# Fitting a nanobody to a charged and greasy patch on an S23 ribosomal protein

A surface that mixes charges with exposed hydrocarbon poses a chemical problem. Covering its greasy parts releases water, but burying a nearby charge is costly unless the binder supplies a partner. The target here, an S23 ribosomal protein from the Microgenomates group, presents such a surface to a nanobody. All structures and binding effects below are a model's predictions, presumably reasonable guesses, and none has been measured.

Target sequence: MPGNRGIWICLKRSYNSHAIGIQWAYNCYAMVNRYEDLEIYQISVEIAVEVYKLTKKFPRQEIYGITDQLKRAVTSIGANIAEGFGRFYYKDKLVFFYHSRGSLFEVKHFLEIAFRMGYITEEEKNNLFVKLNNLSVKLNNFISSIGKQ

Starting nanobody: QVQLQQSGGGLVQAGGSLRLSCAASGRTSDIYRMGWFRQAPGKEREFVGGIRWSFGTTTYADSVRGRFTISRDDAKATVYLQMNSLKPEDTAVYYCATGDSALVRTREEAYDIWGQGTQVTVSS

A model of the two together, with the target as the first chain:
């Protein structure tokens, strides 16, 4: 039962603007049955591959330093998305989706350090930052769009 | 809001080429991705290919891989579908679309703004 249960994608908006209170409702419009069908998963893999390629030019002394840390952080983005997808309970899902967001910020941190150490150019850093920022926005929107079970 | 205007289509012999255009207007800075879909008579609409705008990455359906190429012109906010080595089975109405939902770009539910459609007819 877990792992085959889909995630409903919902719009968090519906309220009566004529009332003294605001009520939020979800309008769910699509079911995602596999984590591979999530856009955030697909672009997390693309970013991870790009980072792996980028680290090929890092100095050998960094193999167990920033190279290792950067690779761990960037692969954790997608891994946590997949783990959250596989969890049954809504609150369990959120823990892993938040860990994915945390790993995304770690990647940005290590890319900034790599730039300041001269391992990557500013253009290489900024190109990845555009992609990471896009992923960050989509991950936040995804977390907000998940229907409660 | 974004609007999509399509152009380019028509009648072509098998083995020929066509280029379709999809020009975006309005809030074009909000475009995350563009997709191409097609619908042959009596068939379901199917994914042809797509591009993530800022990422530059493209993907293609197996039936068109190697024959179709997607490119973009950022200044014109326009995406192109270059169709080479056309076959009679490529005959369809072609649609461009944009959207930024949580769904992968191969699913039509991922798109909420659609162009008007362009007929492509490939004669044998």
């Amino acid at each position: 039962m877990p792992g085959n249960r889909g995630i409903w994608i919902c719009l968090k908006r519906s309220y009566n603007s004529h009332a003294i209170g605001i009520q939020w409702a979800y309008n769910c419009y699509a079911m995602v049955n596999r984590y591979e069908d999530l856009e955030i998963y697909q672009i997390s893999v693309e970013i991870a591959v790009e980072v792996y390629k980028l680290t090929k030019k890092f100095p050998r002394q960094e193999i167990y330093g920033i190279t290792d840390q950067l690779k761990r952080a960037v692969t954790s983005i997608g891994a946590n998305i997949a783990e959250g997808f596989g969890r049954f309970y809504y609150k369990d899902k959120l823990v892993f989706f938040y860990h994915s967001r945390g790993s995304l910020f770690e990647v940005k941190h290590f890319l900034e350090i790599a730039f300041r150490m001269g391992y990557i150019t500013e253009e290489e850093k900024n190109n990845l930052f555009v992609k990471l920022n896009n992923l960050s926005v989509k991950l936040n929107n995804f977390i907000s769009s998940i229907g409660k079970q | 809001q974004v609007q999509l205007q399509q152009s380019g289509g028509g009648l072509v012999q098998a083995g020929g080429s066509l280029r379709l255009s999809c020009a975006a207007s309005g809030r074009t800075s909000d475009i995350y991705r563009m997709g191409w879909f097609r619908q042959a008579p009596g068939k379901e609409r199917e994914f042809v290919g797509g591009i993530r705008w800022s990422f530059g990455t493209t993907t293609y359906a197996d039936s068109v891989r190697g024959r179709f190429t997607i490119s973009r012109d950022d200044a014109k906010a326009t995406v192109y579908l270059q169709m080479n080595s056309l076959k009679p089975e490529d005959t369809a109405v072609y649609y461009c679309a944009t959207g930024d939902s949580a769904l992968v770009r191969t699913r039509e539910e991922a798109y909420d703004i659609w162009g008007q459609g362009t007929q492509v007819t490939v004669s044998s």

Numbering runs sequentially along each chain, with no antibody scheme. At the start, the nanobody's R33 and R52 form salt bridges with target E39, while R52 and R105 pair with target E46. Its F55 lies against a helical face, and its CDR3 loop reaches the target's strands. Each variant is made from the parent, the best design so far, and compared with it.

## S54G + R107Y

Swapping S54 in CDR2 and R107 in CDR3 is predicted to impair binding. In the parent, S54 only grazes target N134, and R107 skims M31, V32 and D37. The variant cannot be placed reliably, which such light contacts do not explain. The parent stays.

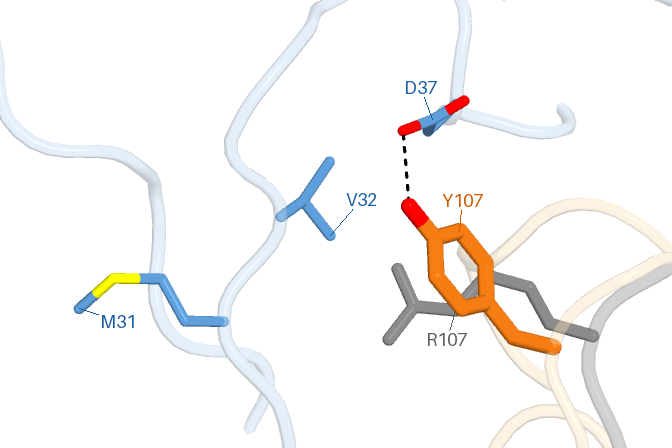
R107Y near target M31, V32 and D37, with the old side chain gray, the new one orange and target residues blue. Dashes in these pictures mark polar contacts in a single prediction; the discussion ignores those that don't recur across predictions.

## L103F + R105F

With these two CDR3 swaps, predicted affinity rises. Nanobody L103 touched target A30, and the larger F103 covers V32 as well. Position 105 gives up its salt bridge with target E46 and gains a backbone hydrogen bond to E39. Extra hydrophobic burial may outweigh the lost charge pair, though the credit cannot be divided. Both swaps are kept.

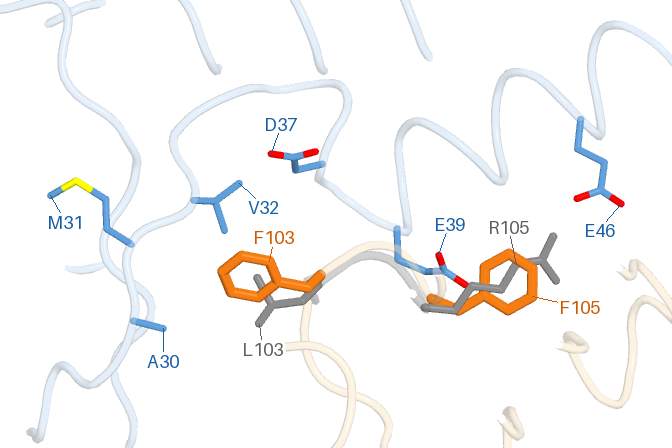
L103F + R105F among target A30, M31, V32, D37, E39 and E46.

## A102G

Removing one methyl group from CDR3 is predicted to improve binding. Nanobody A102 touched target I9 and made a backbone-to-backbone hydrogen bond with E39, whereas G102 holds no lasting contact. The pose shifts, and F103 leaves target A30 and V32 to take over both jobs, also meeting N141, F142 and S145. Nanobody R52 gains a hydrogen bond to target Q42.

Glycine's flexibility plausibly lets the loop seat its neighboring ring better. This variant becomes the parent.

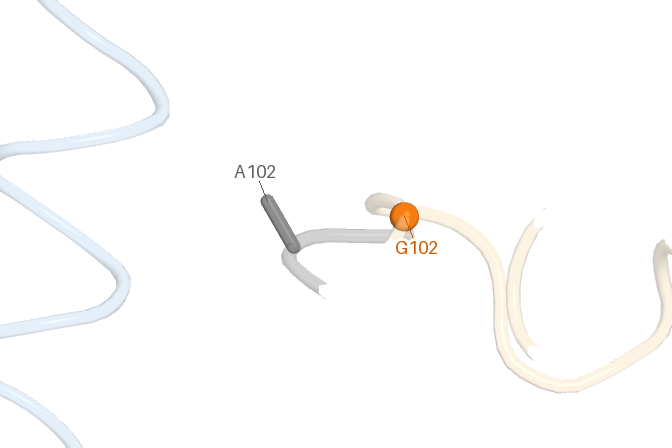
A102G, with the old binder laid onto the new pose and no target residue close enough to draw.

## R33Y + R52M

Predicted affinity falls sharply when these arginines in CDR1 and CDR2 are replaced. Both formed salt bridges with target E39, and R52 also engaged E46, Q42 and I43. No convincing complex emerges. Neutral side chains probably leave the glutamates poorly compensated, although neither swap is tested alone. Both are dropped.

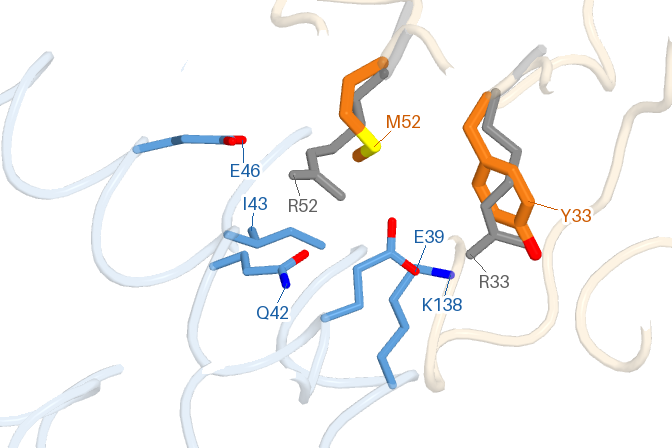
R33Y + R52M laid onto the parent's pose, beside target E39, Q42, I43, E46 and K138.

## F103L

Restoring this CDR3 leucine is predicted to impair binding severely. The parent's ring sits among target I9, N141, F142 and S145, while the variant has no dependable pose. Leucine is accommodated in the starting arrangement, but may be too small for this pocket. F103 stays.

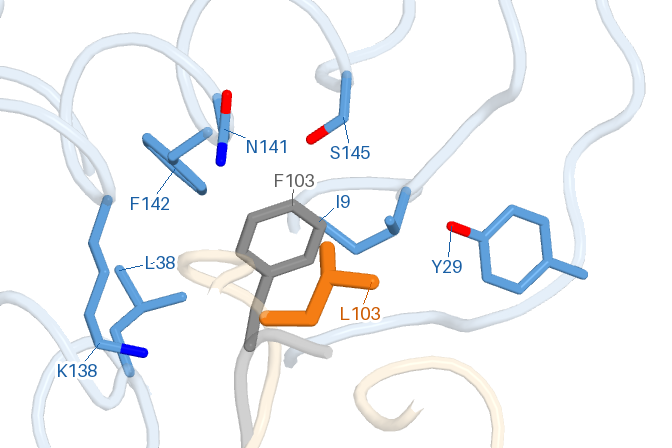
F103L among target I9, Y29, L38, K138, N141, F142 and S145.

## F105R

Bringing back this CDR3 arginine causes a large fall in predicted affinity. F105 only brushes target D37, E39 and Q42, yet without it the model cannot settle on a complex. Arginine would seem to suit these acidic neighbors, so the contacts leave the result unexplained. The swap is discarded.

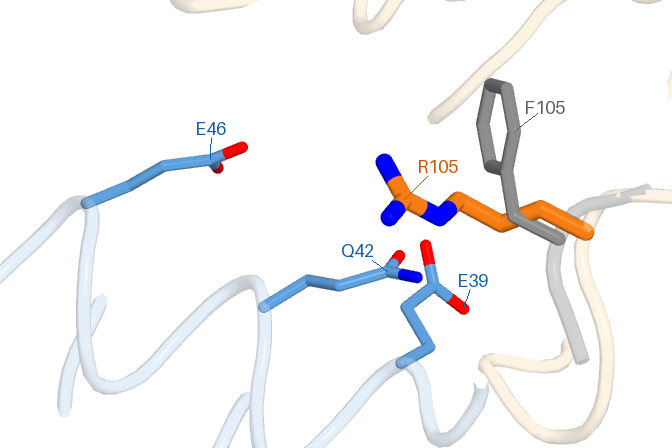
F105R laid onto the parent's pose, near target E39, Q42 and E46.

## F55N

This CDR2 swap is predicted to impair binding greatly. Nanobody F55 covers target I43 and I47, along with E46, E50 and K131. The variant finds no clear placement, probably because a small polar amide cannot shield the isoleucines. The parent is unchanged.

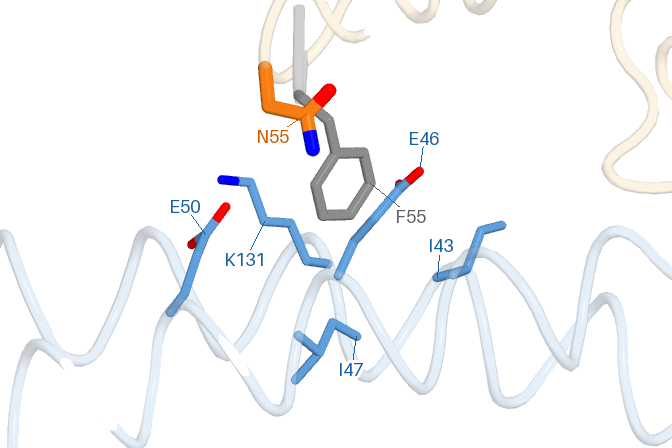
F55N laid onto the parent's pose, facing target I43, E46, I47, E50 and K131.

## F55K

Lysine at the same position sends predicted affinity far down. It could in principle pair with target E46 or E50, but no reliable pose forms. A flexible, charged chain is presumably a poor substitute for a ring over the isoleucines. F55 stays.

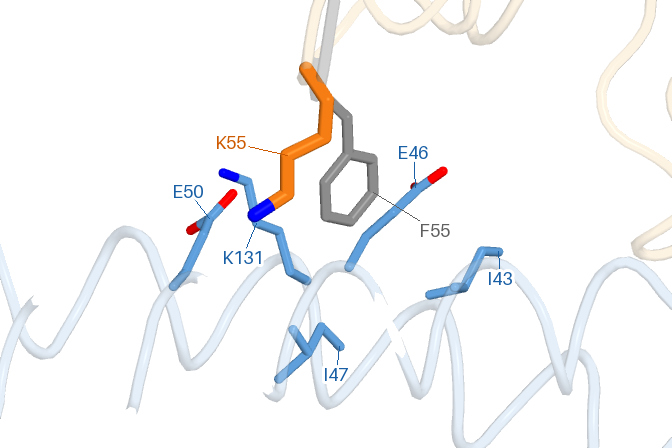
F55K laid onto the parent's pose, facing target I43, E46, I47, E50 and K131.

## F103D

Aspartate at this CDR3 position is predicted to impair binding drastically. The ring's contacts with target I9 and F142 give way to an uncertain complex. Like leucine, aspartate probably underfills the pocket, and it adds a charge that is expensive to bury. It is not kept.

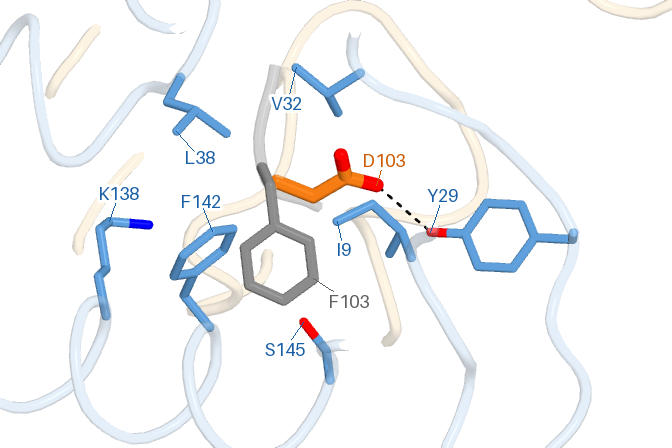
F103D among target I9, Y29, V32, L38, K138, F142 and S145.

## F55W + D100V

Predicted affinity falls steeply with this CDR2 and CDR3 pair, and no trustworthy pose remains. Tryptophan may be too bulky for the spot over target I43 and I47. Valine, meanwhile, cannot make the salt bridge that nanobody D100 forms with target K138. Either could be responsible, and both are dropped.

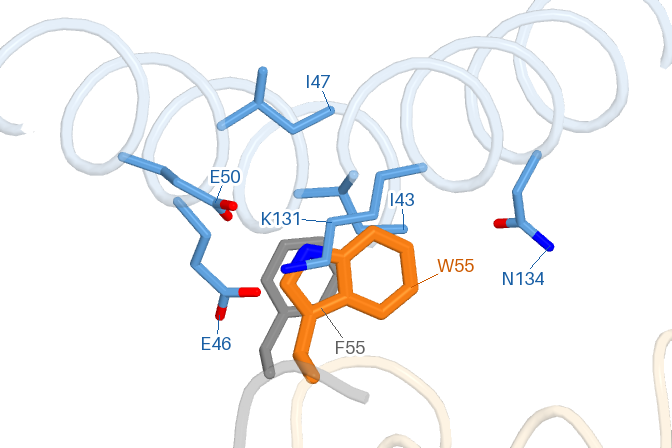
F55W beside target I43, E46, I47, E50, K131 and N134.

## F55N + D100L

Changing the same two positions this way is also predicted to impair binding badly. The ring over the target's isoleucines and the partner for its K138 are both gone, and the placement is unresolved. F55N is damaging alone, so this says little about D100. The parent stands.

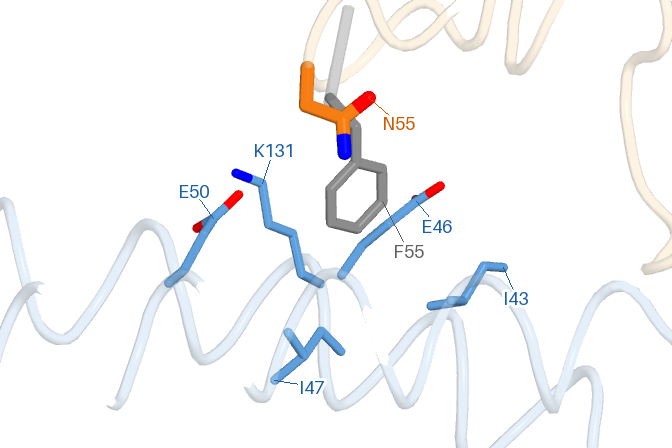
F55N laid onto the parent's pose, near target I43, E46, I47, E50 and K131.

## F105I + R107P

These CDR3 swaps produce a large drop in predicted affinity. In the parent, F105 lightly touches the target around E39, and R107 hydrogen-bonds to the backbone of target M31. Proline cannot donate that bond and may distort the loop, but the ring is lost too, so the cause is ambiguous. The variant has no settled pose and is set aside.

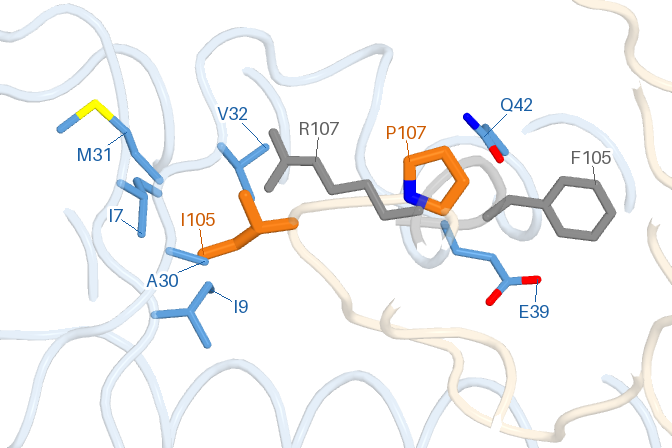
F105I + R107P laid onto the parent's pose, near target I7, I9, A30, M31, V32, E39 and Q42.

## Y32D

This CDR1 swap is predicted to improve binding. Nanobody Y32 hydrogen-bonded to target E39 and leaned on E39 and K138. D32 instead forms a salt bridge with K138 and a hydrogen bond to N134. These apparently outweigh its closeness to the like-charged E39, as well as the contacts that nanobody F55 loses with target E46 and E50. D32 joins the parent.

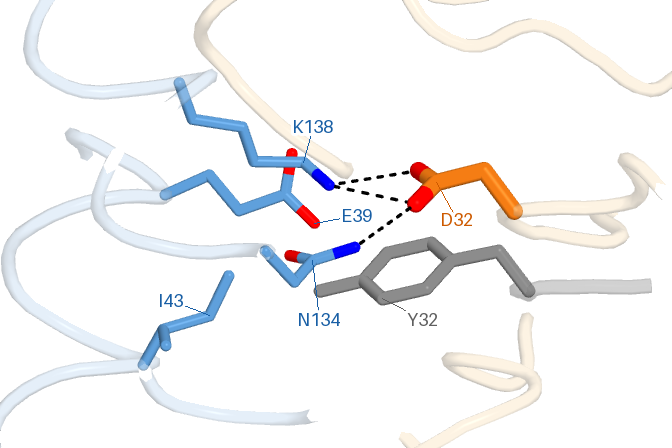
Y32D beside target E39, I43, N134 and K138.

## F105L

With leucine at this CDR3 position, predicted affinity falls a long way. F105 now rests against target E39, while L105 only skims E39 and Q42. Every replacement tried for the ring fares poorly, suggesting that its shape matters, perhaps in supporting the loop. F105 is retained.

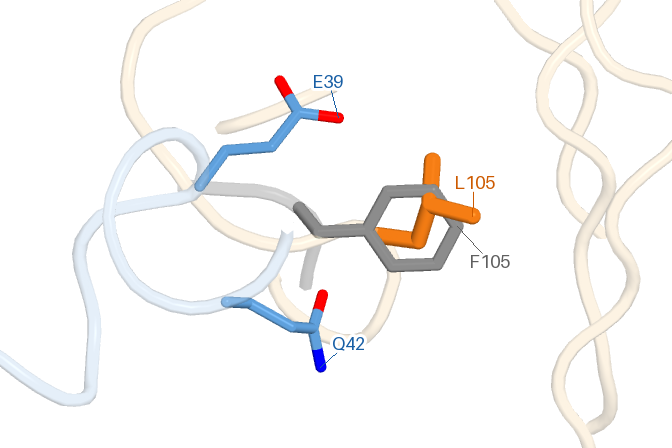
F105L near target E39 and Q42.

## T57L + S101D

This CDR2 and CDR3 pair leaves predicted affinity about the same. L57 keeps threonine's contact with target E46 but loses its hydrogen bond, and nanobody R52 loses its salt bridge there. Where S101 had no stable contact, D101 touches target K138 and hydrogen-bonds to N141, though it sits near the acidic E39. Gains and losses may cancel, and the parent stays.

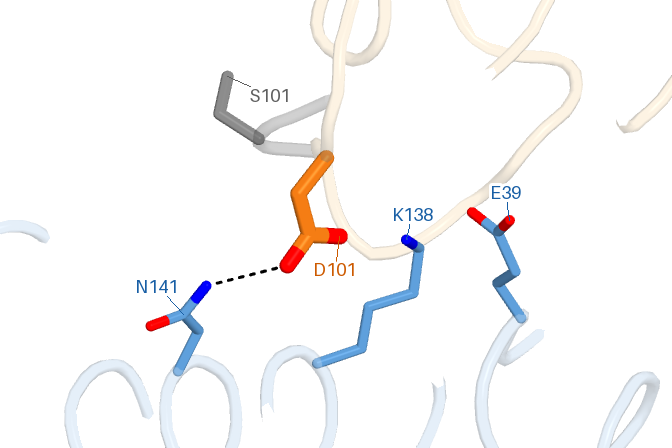
S101D beside target E39, K138 and N141.

## G102W + V104H

Together these CDR3 swaps are predicted to impair binding heavily. G102 hardly touched the target, but in a shifted pose W102 occupies the I9 and F142 pocket, and F103 returns to target A30 and V32. H104 trades valine's packing against target V32 and D37 for contacts with E39 and Q42 and a backbone bond to D37.

Nanobody R33 loses its salt bridge with target E39, and D32 its bond to N134. Filling the pocket from position 102 may therefore misalign CDR1, although H104 could share the blame. Neither swap is kept.

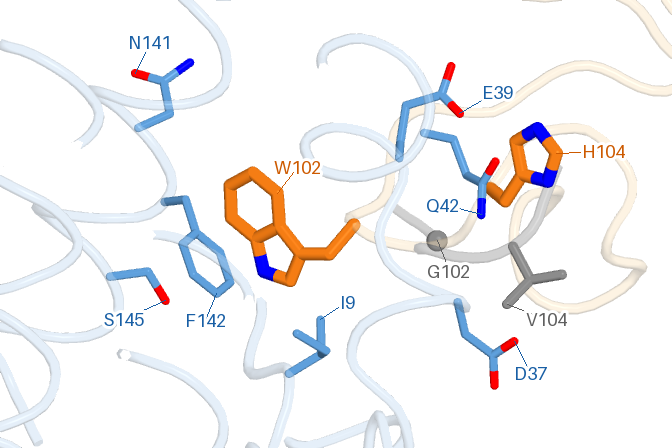
G102W + V104H, with the old binder laid onto the new pose, near target I9, D37, E39, Q42, N141, F142 and S145.

## T57K

Predicted affinity falls markedly with this CDR2 swap. K57 still touches target E46 and replaces threonine's hydrogen bond with a salt bridge, so the contacts do not account for the large loss. Lysine might crowd nanobody R52, which already pairs with that glutamate. T57 remains.

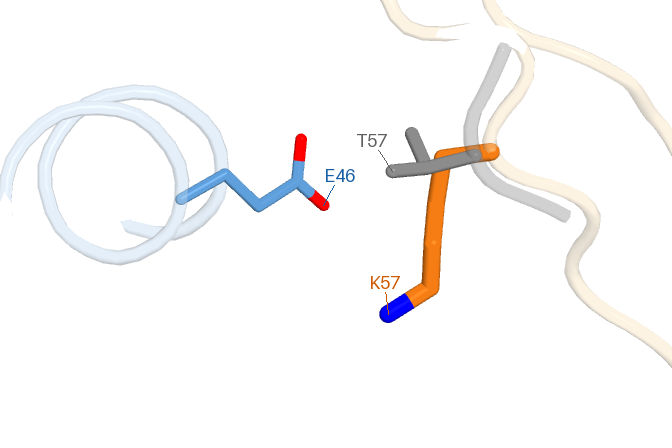
T57K beside target E46.

## The resulting design

The best design carries Y32D + A102G + L103F + R105F. It is predicted to bind far better than the starting nanobody, with a confidently modelled interface.

Final nanobody: QVQLQQSGGGLVQAGGSLRLSCAASGRTSDIDRMGWFRQAPGKEREFVGGIRWSFGTTTYADSVRGRFTISRDDAKATVYLQMNSLKPEDTAVYYCATGDSGFVFTREEAYDIWGQGTQVTVSS

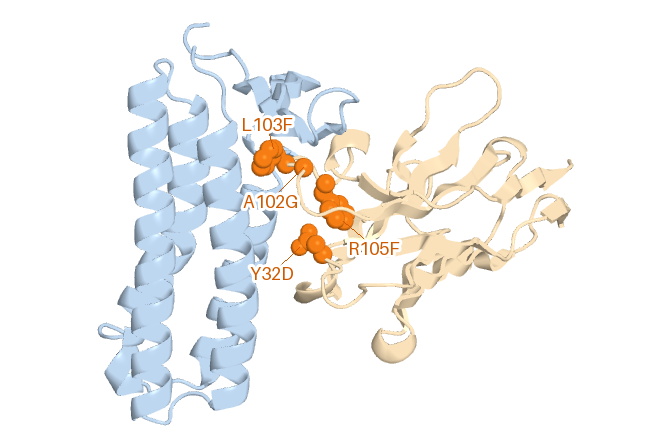
The whole final complex, with the target pale blue, the binder pale orange and side chains that differ from the start as orange spheres.

## What this target wants

The predictions favor phenylalanine at three nanobody positions: F55 over target I43 and I47, F103 in the pocket by I9 and F142, and F105 against E39. Glycine at 102 appears to let F103 reach its place.

Around these rings, the model prefers matched polar groups. Nanobody R33 and R52 pair with target E39, R52 and T57 engage E46, and D32 meets K138 and N134. V104 covers target V32 and D37, and R107 bonds to the backbone of M31, though neither is tested alone.

The predictions argue against replacing the rings with smaller or charged side chains, removing both R33 and R52, or combining bulky residues at 102 and 104. They also disfavor arginine at 105 and lysine at 57, so a nearby target acid is not reason enough to add a positive charge.